# Mutational analysis of a nanobody designed against a phytoplasma DUF2963 protein

The starting design was a 121-residue nanobody (VHH) modeled against the strands and adjoining loops of a DUF2963 domain-containing protein from Paulownia witches'-broom phytoplasma. All structures and binding effects were computed rather than measured.

Target sequence: MYSYDGKTIYSITEYDSKTRNLIKKTLYYSNGKISYITEYNPQTGNEIKYIAYKKDGKTIDSIIEYDPQIENRTKYTLYNSDGTIKMVQTF

Starting binder sequence: QVQLVESGGGLVQAGGSLRLSCAASGYIPSRYFMGWFRQAPGKEREGVAAMNIGGTITLYADSVKGRFTISRDKGKNTVYLQMDSLKPEDTATYYCAAGRFPFNVDLVDHWGQGTQVTVSS

Predicted starting complex, target first:
Amino acid sequence: MYSYDGKTIYSITEYDSKTRNLIKKTLYYSNGKISYITEYNPQTGNEIKYIAYKKDGKTIDSIIEYDPQIENRTKYTLYNSDGTIKMVQTF
Amino acid sequence: QVQLVESGGGLVQAGGSLRLSCAASGYIPSRYFMGWFRQAPGKEREGVAAMNIGGTITLYADSVKGRFTISRDKGKNTVYLQMDSLKPEDTATYYCAAGRFPFNVDLVDHWGQGTQVTVSS
Repeated sequence: MYSYDGKTIYSITEYDSKTRNLIKKTLYYSNGKISYITEYNPQTGNEIKYIAYKKDGKTIDSIIEYDPQIENRTKYTLYNSDGTIKMVQTF
Repeated sequence: QVQLVESGGGLVQAGGSLRLSCAASGYIPSRYFMGWFRQAPGKEREGVAAMNIGGTITLYADSVKGRFTISRDKGKNTVYLQMDSLKPEDTATYYCAAGRFPFNVDLVDHWGQGTQVTVSS
């Protein structure tokens, strides 16, 4: 399970134990630090949330959320390095 | 295989305007963002403006809100940055970028080569 785009080389995929549907995919840089996480709606299979991390692999950089019922409604949250919100925008 | 080609940079007086364009070759997923970063000498590369390829989301850095406008051609993977009321502080190399996240330099999948914008006082 390797991706060679120069930024992401492996991922871990998690499934719901009852339905066996995909629920989460965590992507890592080669150094073992988290680059981003994708969360899925287990009923539709659609990606509903992306969580990007800063270089430390611990501090959240930004979150993109899609409404599972309204395809085009999106929320973008950007964080400062201290964990406070820098920007929130709903579309 | 995606290539990003910027154009439209140049020298302009403070208060003036420039329009940058970025054409993408190849396929870019609709939930990807295309947009612009800039880097002044001795400074870190920073996000300026971005929009998703689907056209429903636009984002701006606070320093450019109300002065810069990002837009795209319908049916093409070309984005534009209209830069009005330019200030000397806007002087930088402007890079087109494409990726899943709009303002994270570490998660950009594709970069352009950059175009210079110089704003004289």

Residues were numbered sequentially along each chain, without an antibody scheme. In the binder's CDR3, Arg100 and Phe101 lay against target Tyr36 and Tyr50, and the loop continued past target Tyr76, Asp61, Lys55 and Tyr29. CDR1 reached target Glu47 through Arg31, while CDR2 rested on target Phe91 through Ile57 and Leu59. Each step mutated the best design so far, called the template, and was compared with it.

## CDR2 and the middle of CDR3

Step 1 combined Ile57→Leu and Phe103→Tyr. Binder Ile57 had rested on target Thr74 and Phe91, while Phe103 had only grazed target Tyr76, Leu78 and Met87. In the prediction, the pair appeared beneficial to binding, and both mutations entered the template.

Leu57 kept the contact with target Phe91, and Tyr103 remained at the fringe. Binder Thr58 lost its backbone hydrogen bond to target Gln89, and binder Leu107 left target Ala52. These contacts did not explain the gain, and neither mutation could be credited alone.

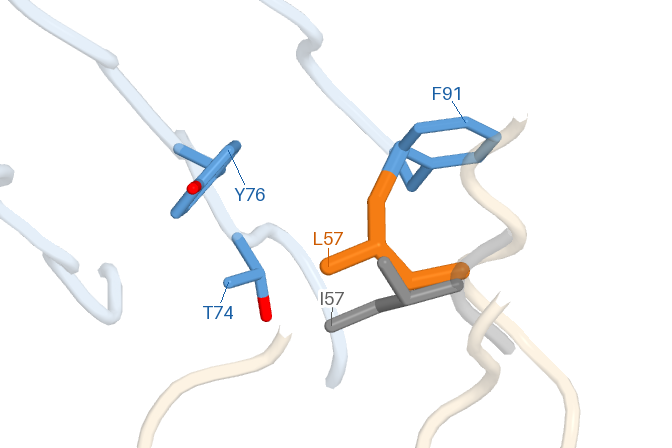
Ile57→Leu near target Thr74, Tyr76 and Phe91, with the old side chain in gray, the new one in orange and target residues in blue. Here and below, any dashes link polar atoms that lie close in one sampled model; the description keeps to bonds found in a majority of the models.

Step 2 introduced Val105→Pro at a CDR3 position with no lasting target contact. This variant was a stronger predicted binder than the template and replaced it. Pro105 also stayed off the target, but binder Tyr103 now settled against target Leu78. Proline restricts the backbone, so it may have steadied a loop shape that suited the surface.

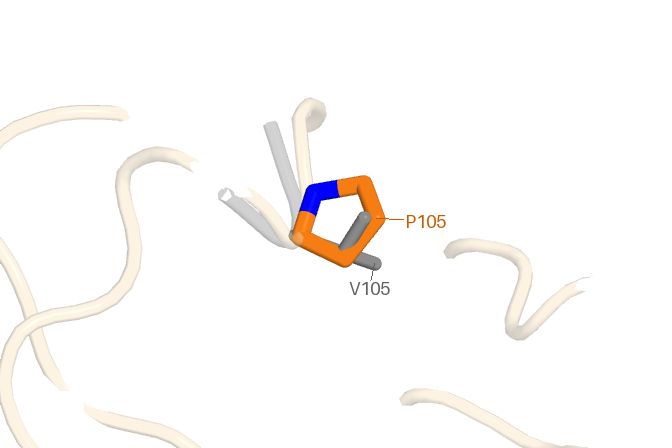
Val105→Pro in the binder, with no target residue close enough to be drawn.

Step 3 paired Leu57→Arg with Gly99→Ser. In the template, Leu57 lay against target Gln89 and Phe91, whereas Gly99 had no regular partner. The takeaway was that predicted binding deteriorated, and the template was kept.

Arg57 retained only target Phe91, Ser99 found no partner, and binder Leu59 lost target Met87. A charged side chain may have suited this largely nonpolar patch poorly, or CDR3 may have needed glycine's backbone freedom.

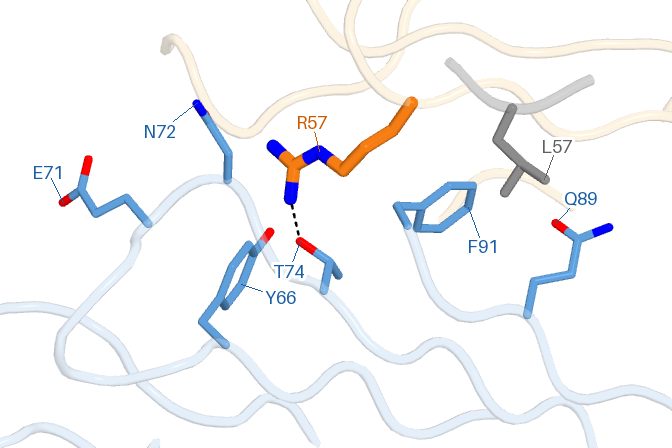
Leu57→Arg, with target residues including Thr74, Gln89 and Phe91.

## CDR1 and CDR3 around target Glu47

Step 4 made Arg31→Val and Phe33→Ser in CDR1. Arg31 had formed a salt bridge with target Glu47 and leaned on target Tyr66, while Phe33 had touched target Phe91. The model output was severely impaired binding, and the pair was discarded.

The variant could not be placed reliably on the target. Removing a charge pair and an aromatic contact together was a plausible cause, although their shares could not be separated.

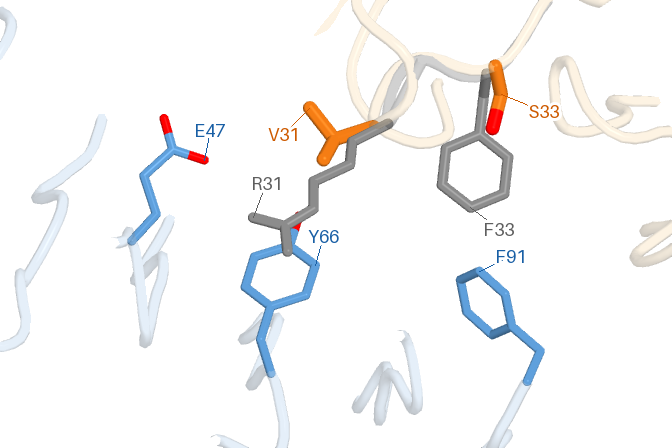
Arg31→Val and Phe33→Ser laid onto the template's pose, with target Glu47, Tyr66 and Phe91.

Step 5 tested Arg100→Ala. The binder's arginine had made a salt bridge to target Glu47, hydrogen bonds to target Tyr50 and Tyr66, and packing contacts with target Tyr50 and Ile64. Modeling suggested that the mutation greatly loosened binding, so it was not kept.

No dependable pose emerged. Alanine has neither arginine's reach nor its charged, hydrogen-bonding tip, and probably could replace none of these interactions.

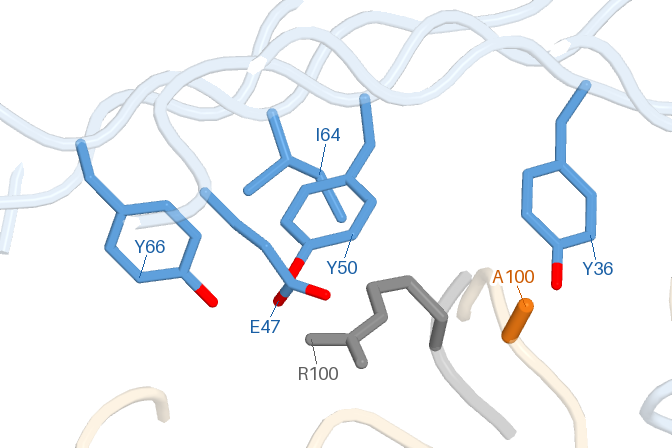
Arg100→Ala, with target Tyr36, Glu47, Tyr50, Ile64 and Tyr66.

Step 6 made Arg100→Phe, replacing the same link to target Glu47 and the nearby tyrosines. The computed verdict was sharply reduced binding, and arginine stayed.

Phe100 lay against target Tyr36 and Tyr50 without the polar bonds. Binder Asp106 gained a backbone hydrogen bond to target Lys7, but binder Asn52 and Leu107 lost target Phe91 and Tyr29, respectively. Together with the alanine result, this suggested that the site called for arginine's charge and hydrogen bonds as well as bulk.

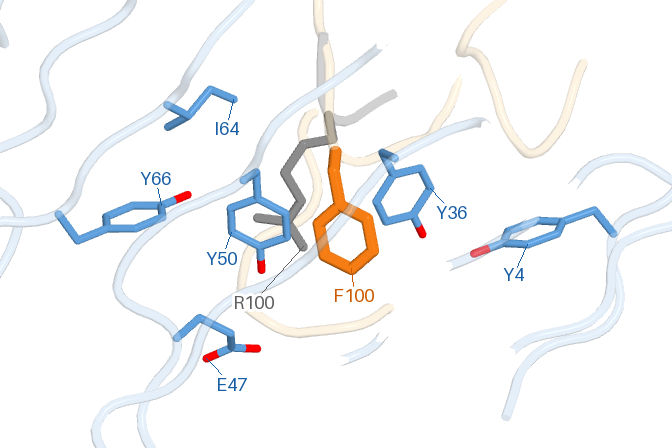
Arg100→Phe, with target residues including Tyr36, Glu47, Tyr50 and Tyr66.

## The surface around target Asp61 and Tyr76

Step 7 introduced Asn104→His in CDR3, where asparagine had sat against target Asp61 and hydrogen-bonded to it. The mutation appeared highly detrimental to predicted binding and was dropped.

His104 kept that bond and added target Ala52, but the binder shifted. Its Asp62 gained a salt bridge to target Lys86, and its Leu107 moved from target Tyr29 to Tyr36. Binder Tyr103 and Asp106 lost their packing against target Leu78 and Lys55, respectively. The larger ring probably fitted only by displacing the rest of the loop.

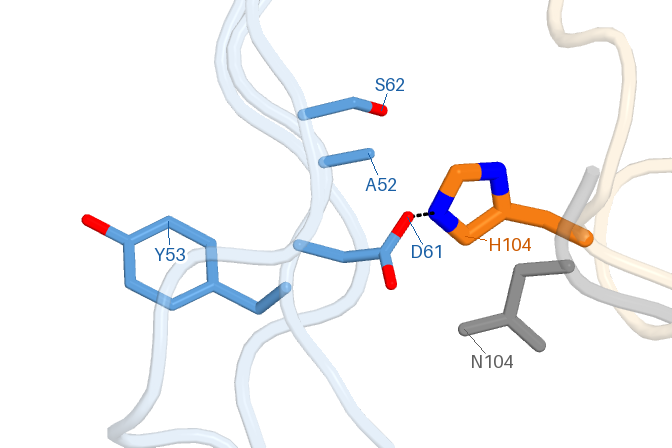
Asn104→His, with target Ala52, Tyr53, Asp61 and Ser62.

Step 8 combined Leu57→Pro and Tyr103→Gln. Leu57 had contacted target Gln89 and Phe91, and Tyr103 had covered target Tyr76, Leu78 and Met87. The variant was a weaker predicted binder than the template and was set aside.

Pro57 made no persistent contact, and Gln103 reached only target Tyr76. Binder Thr58 regained its bond to target Gln89, while binder Asn52 lost target Phe91. Reduced nonpolar coverage at either mutated site could have accounted for the decline.

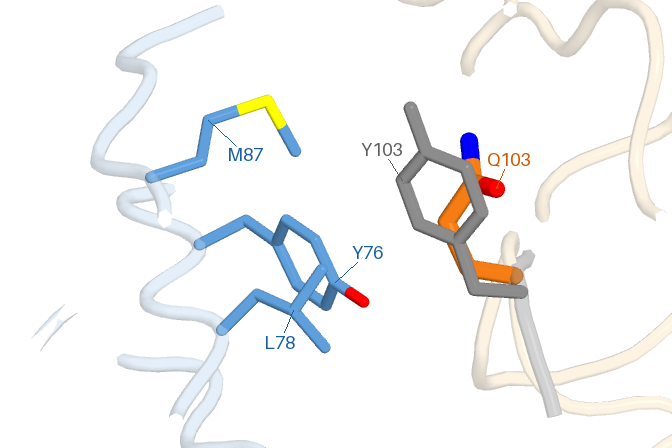
Tyr103→Gln, with target Tyr76, Leu78 and Met87.

Step 9 made Pro102→Met and Asp106→Arg in CDR3. Pro102 had rested on target Tyr76, and Asp106 had touched target Tyr29 and formed a salt bridge with target Lys55. The takeaway was a steep deterioration in predicted binding, and neither mutation was retained.

The model found no convincing placement. Arginine would have put a positive charge beside the target's lysine, although losing the proline could also have been responsible.

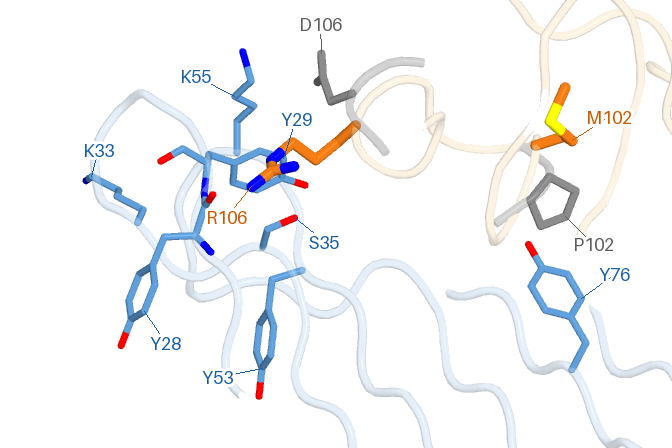
Pro102→Met and Asp106→Arg laid onto the template's pose, with target residues including Tyr29, Lys55 and Tyr76.

Step 10 tested Pro102→Val alone, at the same contact with target Tyr76. The model output was strongly impaired binding, so proline remained. Val102 only brushed that tyrosine, and binder Leu59 lost target Met87. Because valine is also small and nonpolar, the result pointed to proline's ring shape or backbone constraint as the useful feature.

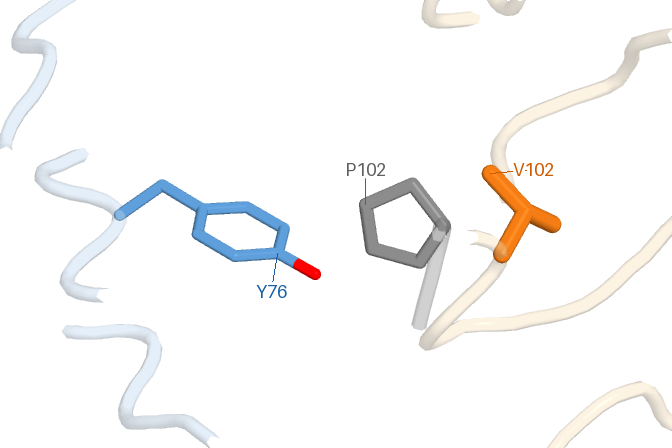
Pro102→Val beside target Tyr76.

Step 11 paired the reversion Tyr103→Phe with Leu107→Ser. Tyr103 had met target Tyr76, Leu78 and Met87, and Leu107 had sat among target Tyr29, Ala52 and Asp61. Modeling suggested that the pair greatly loosened binding, and the template stood.

The pose was too uncertain to assign contacts. Since the starting design had docked with Phe103, the loss of leucine's nonpolar bulk was a likely contributor, though it was not isolated.

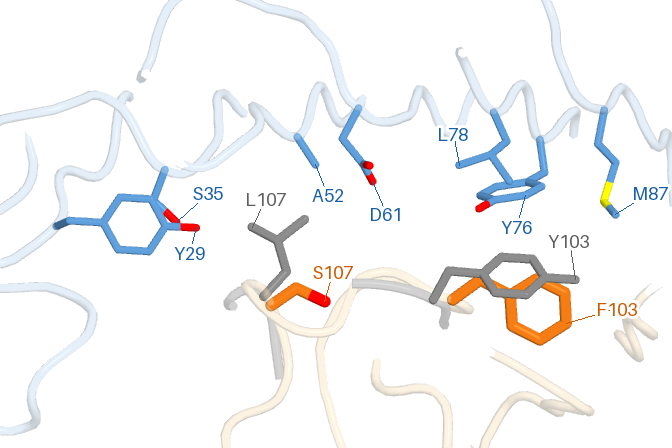
Tyr103→Phe and Leu107→Ser, with target residues including Tyr29, Ala52, Tyr76 and Met87.

Step 12 introduced Leu57→Glu and Tyr103→Glu, at positions that had together covered target Tyr76, Leu78, Met87, Gln89 and Phe91. The computed verdict was greatly reduced binding, and both were discarded.

No reliable complex was obtained. Carboxylates are costly to remove from water, and these target residues offered no positive charge in return, which probably disfavored one or both glutamates.

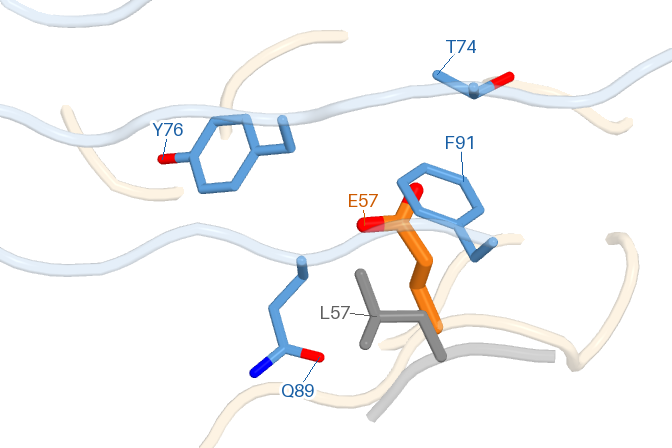
Leu57→Glu laid onto the template's pose, with target Thr74, Tyr76, Gln89 and Phe91.

## The strand face from target Tyr50 to Phe91

Step 13 combined Phe101→Ile and Tyr103→Phe. Binder Phe101 had nestled among target Tyr36, Tyr50, Ala52 and Ile64, with Tyr103 over target Tyr76, Leu78 and Met87. The pair appeared highly detrimental to modeled binding and was not carried forward.

Ile101 no longer reached target Tyr36, and Phe103 held no stable contact. Also lost were the hydrogen bond from binder Arg100 to target Tyr50, the salt bridge to target Lys55 and the contact of binder Leu107 with target Tyr29. The smaller, branched isoleucine may have seated CDR3 less well, although the missing hydroxyl at position 103 could have contributed.

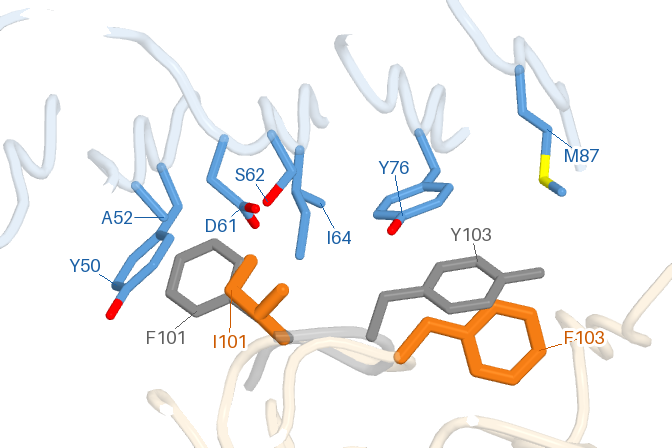
Phe101→Ile and Tyr103→Phe, with target residues including Tyr50, Ala52, Ile64 and Tyr76.

Step 14 made Leu57→Phe and Tyr103→Met. Leu57 had touched target Gln89 and Phe91, and Tyr103 had touched target Tyr76, Leu78 and Met87. The variant was a stronger predicted binder than the template and took its place.

Phe57 spanned target Tyr76, Met87, Gln89 and Phe91, while Met103 had no consistent partner. Binder Phe33 also gained target Ile64. The broad ring in CDR2 seemed to take over part of the surface that Tyr103 had covered, but neither mutation was tested alone.

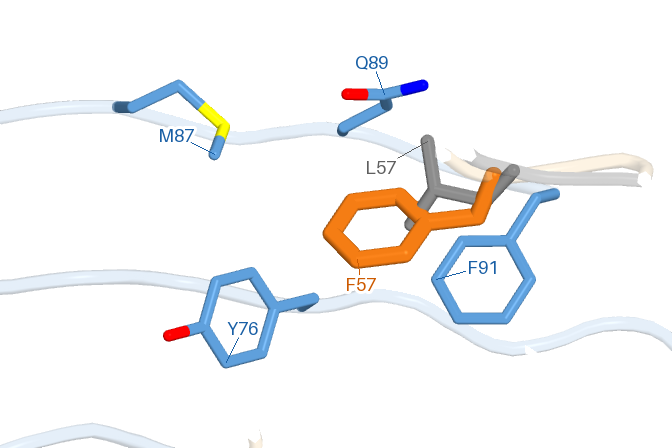
Leu57→Phe, with target Tyr76, Met87, Gln89 and Phe91.

Step 15 tested Phe33→Ile in CDR1, where the ring had bridged target Ile64 and Phe91. The takeaway was that predicted binding deteriorated, so phenylalanine stayed. Ile33 maintained neither contact, and binder Phe57 lost target Met87, although binder Thr58 recovered its bond to target Gln89. Isoleucine preserved the nonpolar character but probably lacked the reach.

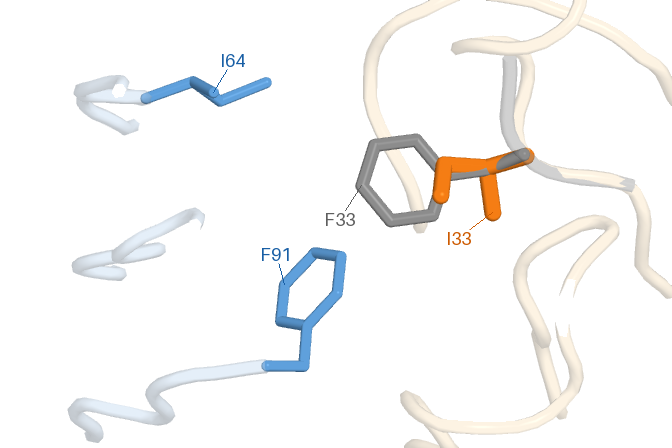
Phe33→Ile, with target Ile64 and Phe91.

Step 16 paired Phe101→Gln with Leu107→Gly. Phe101 had contacted target Tyr36, Tyr50, Ala52 and Ile64, and Leu107 had lain against target Tyr29 and Asp61. The model output was severely impaired binding, and the template was unchanged.

Gln101 kept target Tyr50 and Ala52 and hydrogen-bonded to target Ser62, while Gly107 had no lasting contact. The pose shifted, binder Arg100 traded its hydrogen bond with target Tyr50 for one with Tyr66, and binder Phe57 lost target Met87. The new polar bonds apparently could not offset the removal of two hydrophobic side chains.

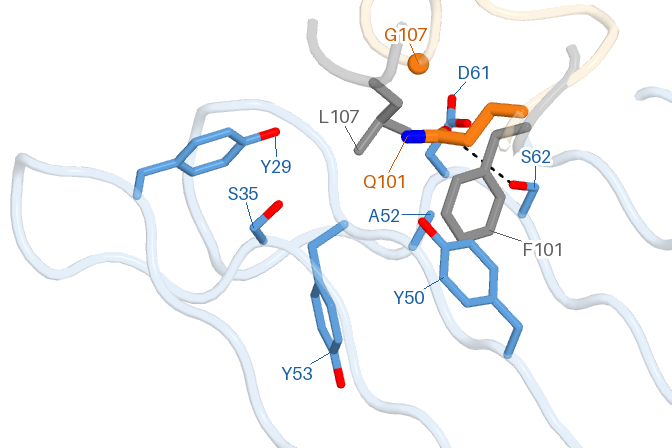
Phe101→Gln and Leu107→Gly, with target residues including Tyr29, Tyr50, Ala52, Asp61 and Ser62.

## The whole interface

The best design came from step 14 and differed from the start by Ile57→Phe, Phe103→Met and Val105→Pro. Its predicted binding was far better than that of the starting design, and its interface was modeled with confidence.

Final binder sequence: QVQLVESGGGLVQAGGSLRLSCAASGYIPSRYFMGWFRQAPGKEREGVAAMNIGGTFTLYADSVKGRFTISRDKGKNTVYLQMDSLKPEDTATYYCAAGRFPMNPDLVDHWGQGTQVTVSS

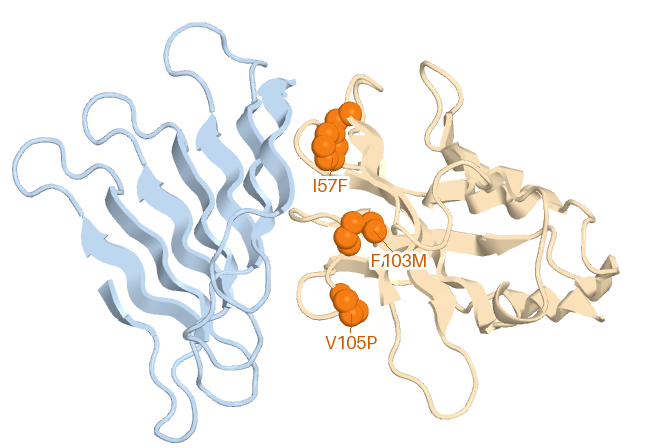
The final complex, with the target in pale blue, the binder in pale orange and side chains that differ from the start as orange spheres.

The predictions favored a binder that covered the target's strands with aromatic rings. Binder Phe101 sat by target Tyr36 and Tyr50, Phe33 bridged target Ile64 and Phe91, and Phe57 joined Leu59 over target Tyr76 and Met87. They also favored specific polar partners: arginine at binder position 100 for the tyrosines near target Glu47, and a compact asparagine at 104 for target Asp61. Proline was preferred at both 102 and 105, probably for shaping CDR3, while position 103 needed no steady contact in the final design.

The favored design also matched binder Arg31 to target Glu47, Asp106 to target Lys55 and Leu107 to target Tyr29. As with positions 57 and 101, the evidence for these came only from paired mutations. The predictions argued against placing charge over the patch around target Met87 and Phe91, shrinking the binder's hydrophobic contacts, removing its complementary charges or enlarging residue 104.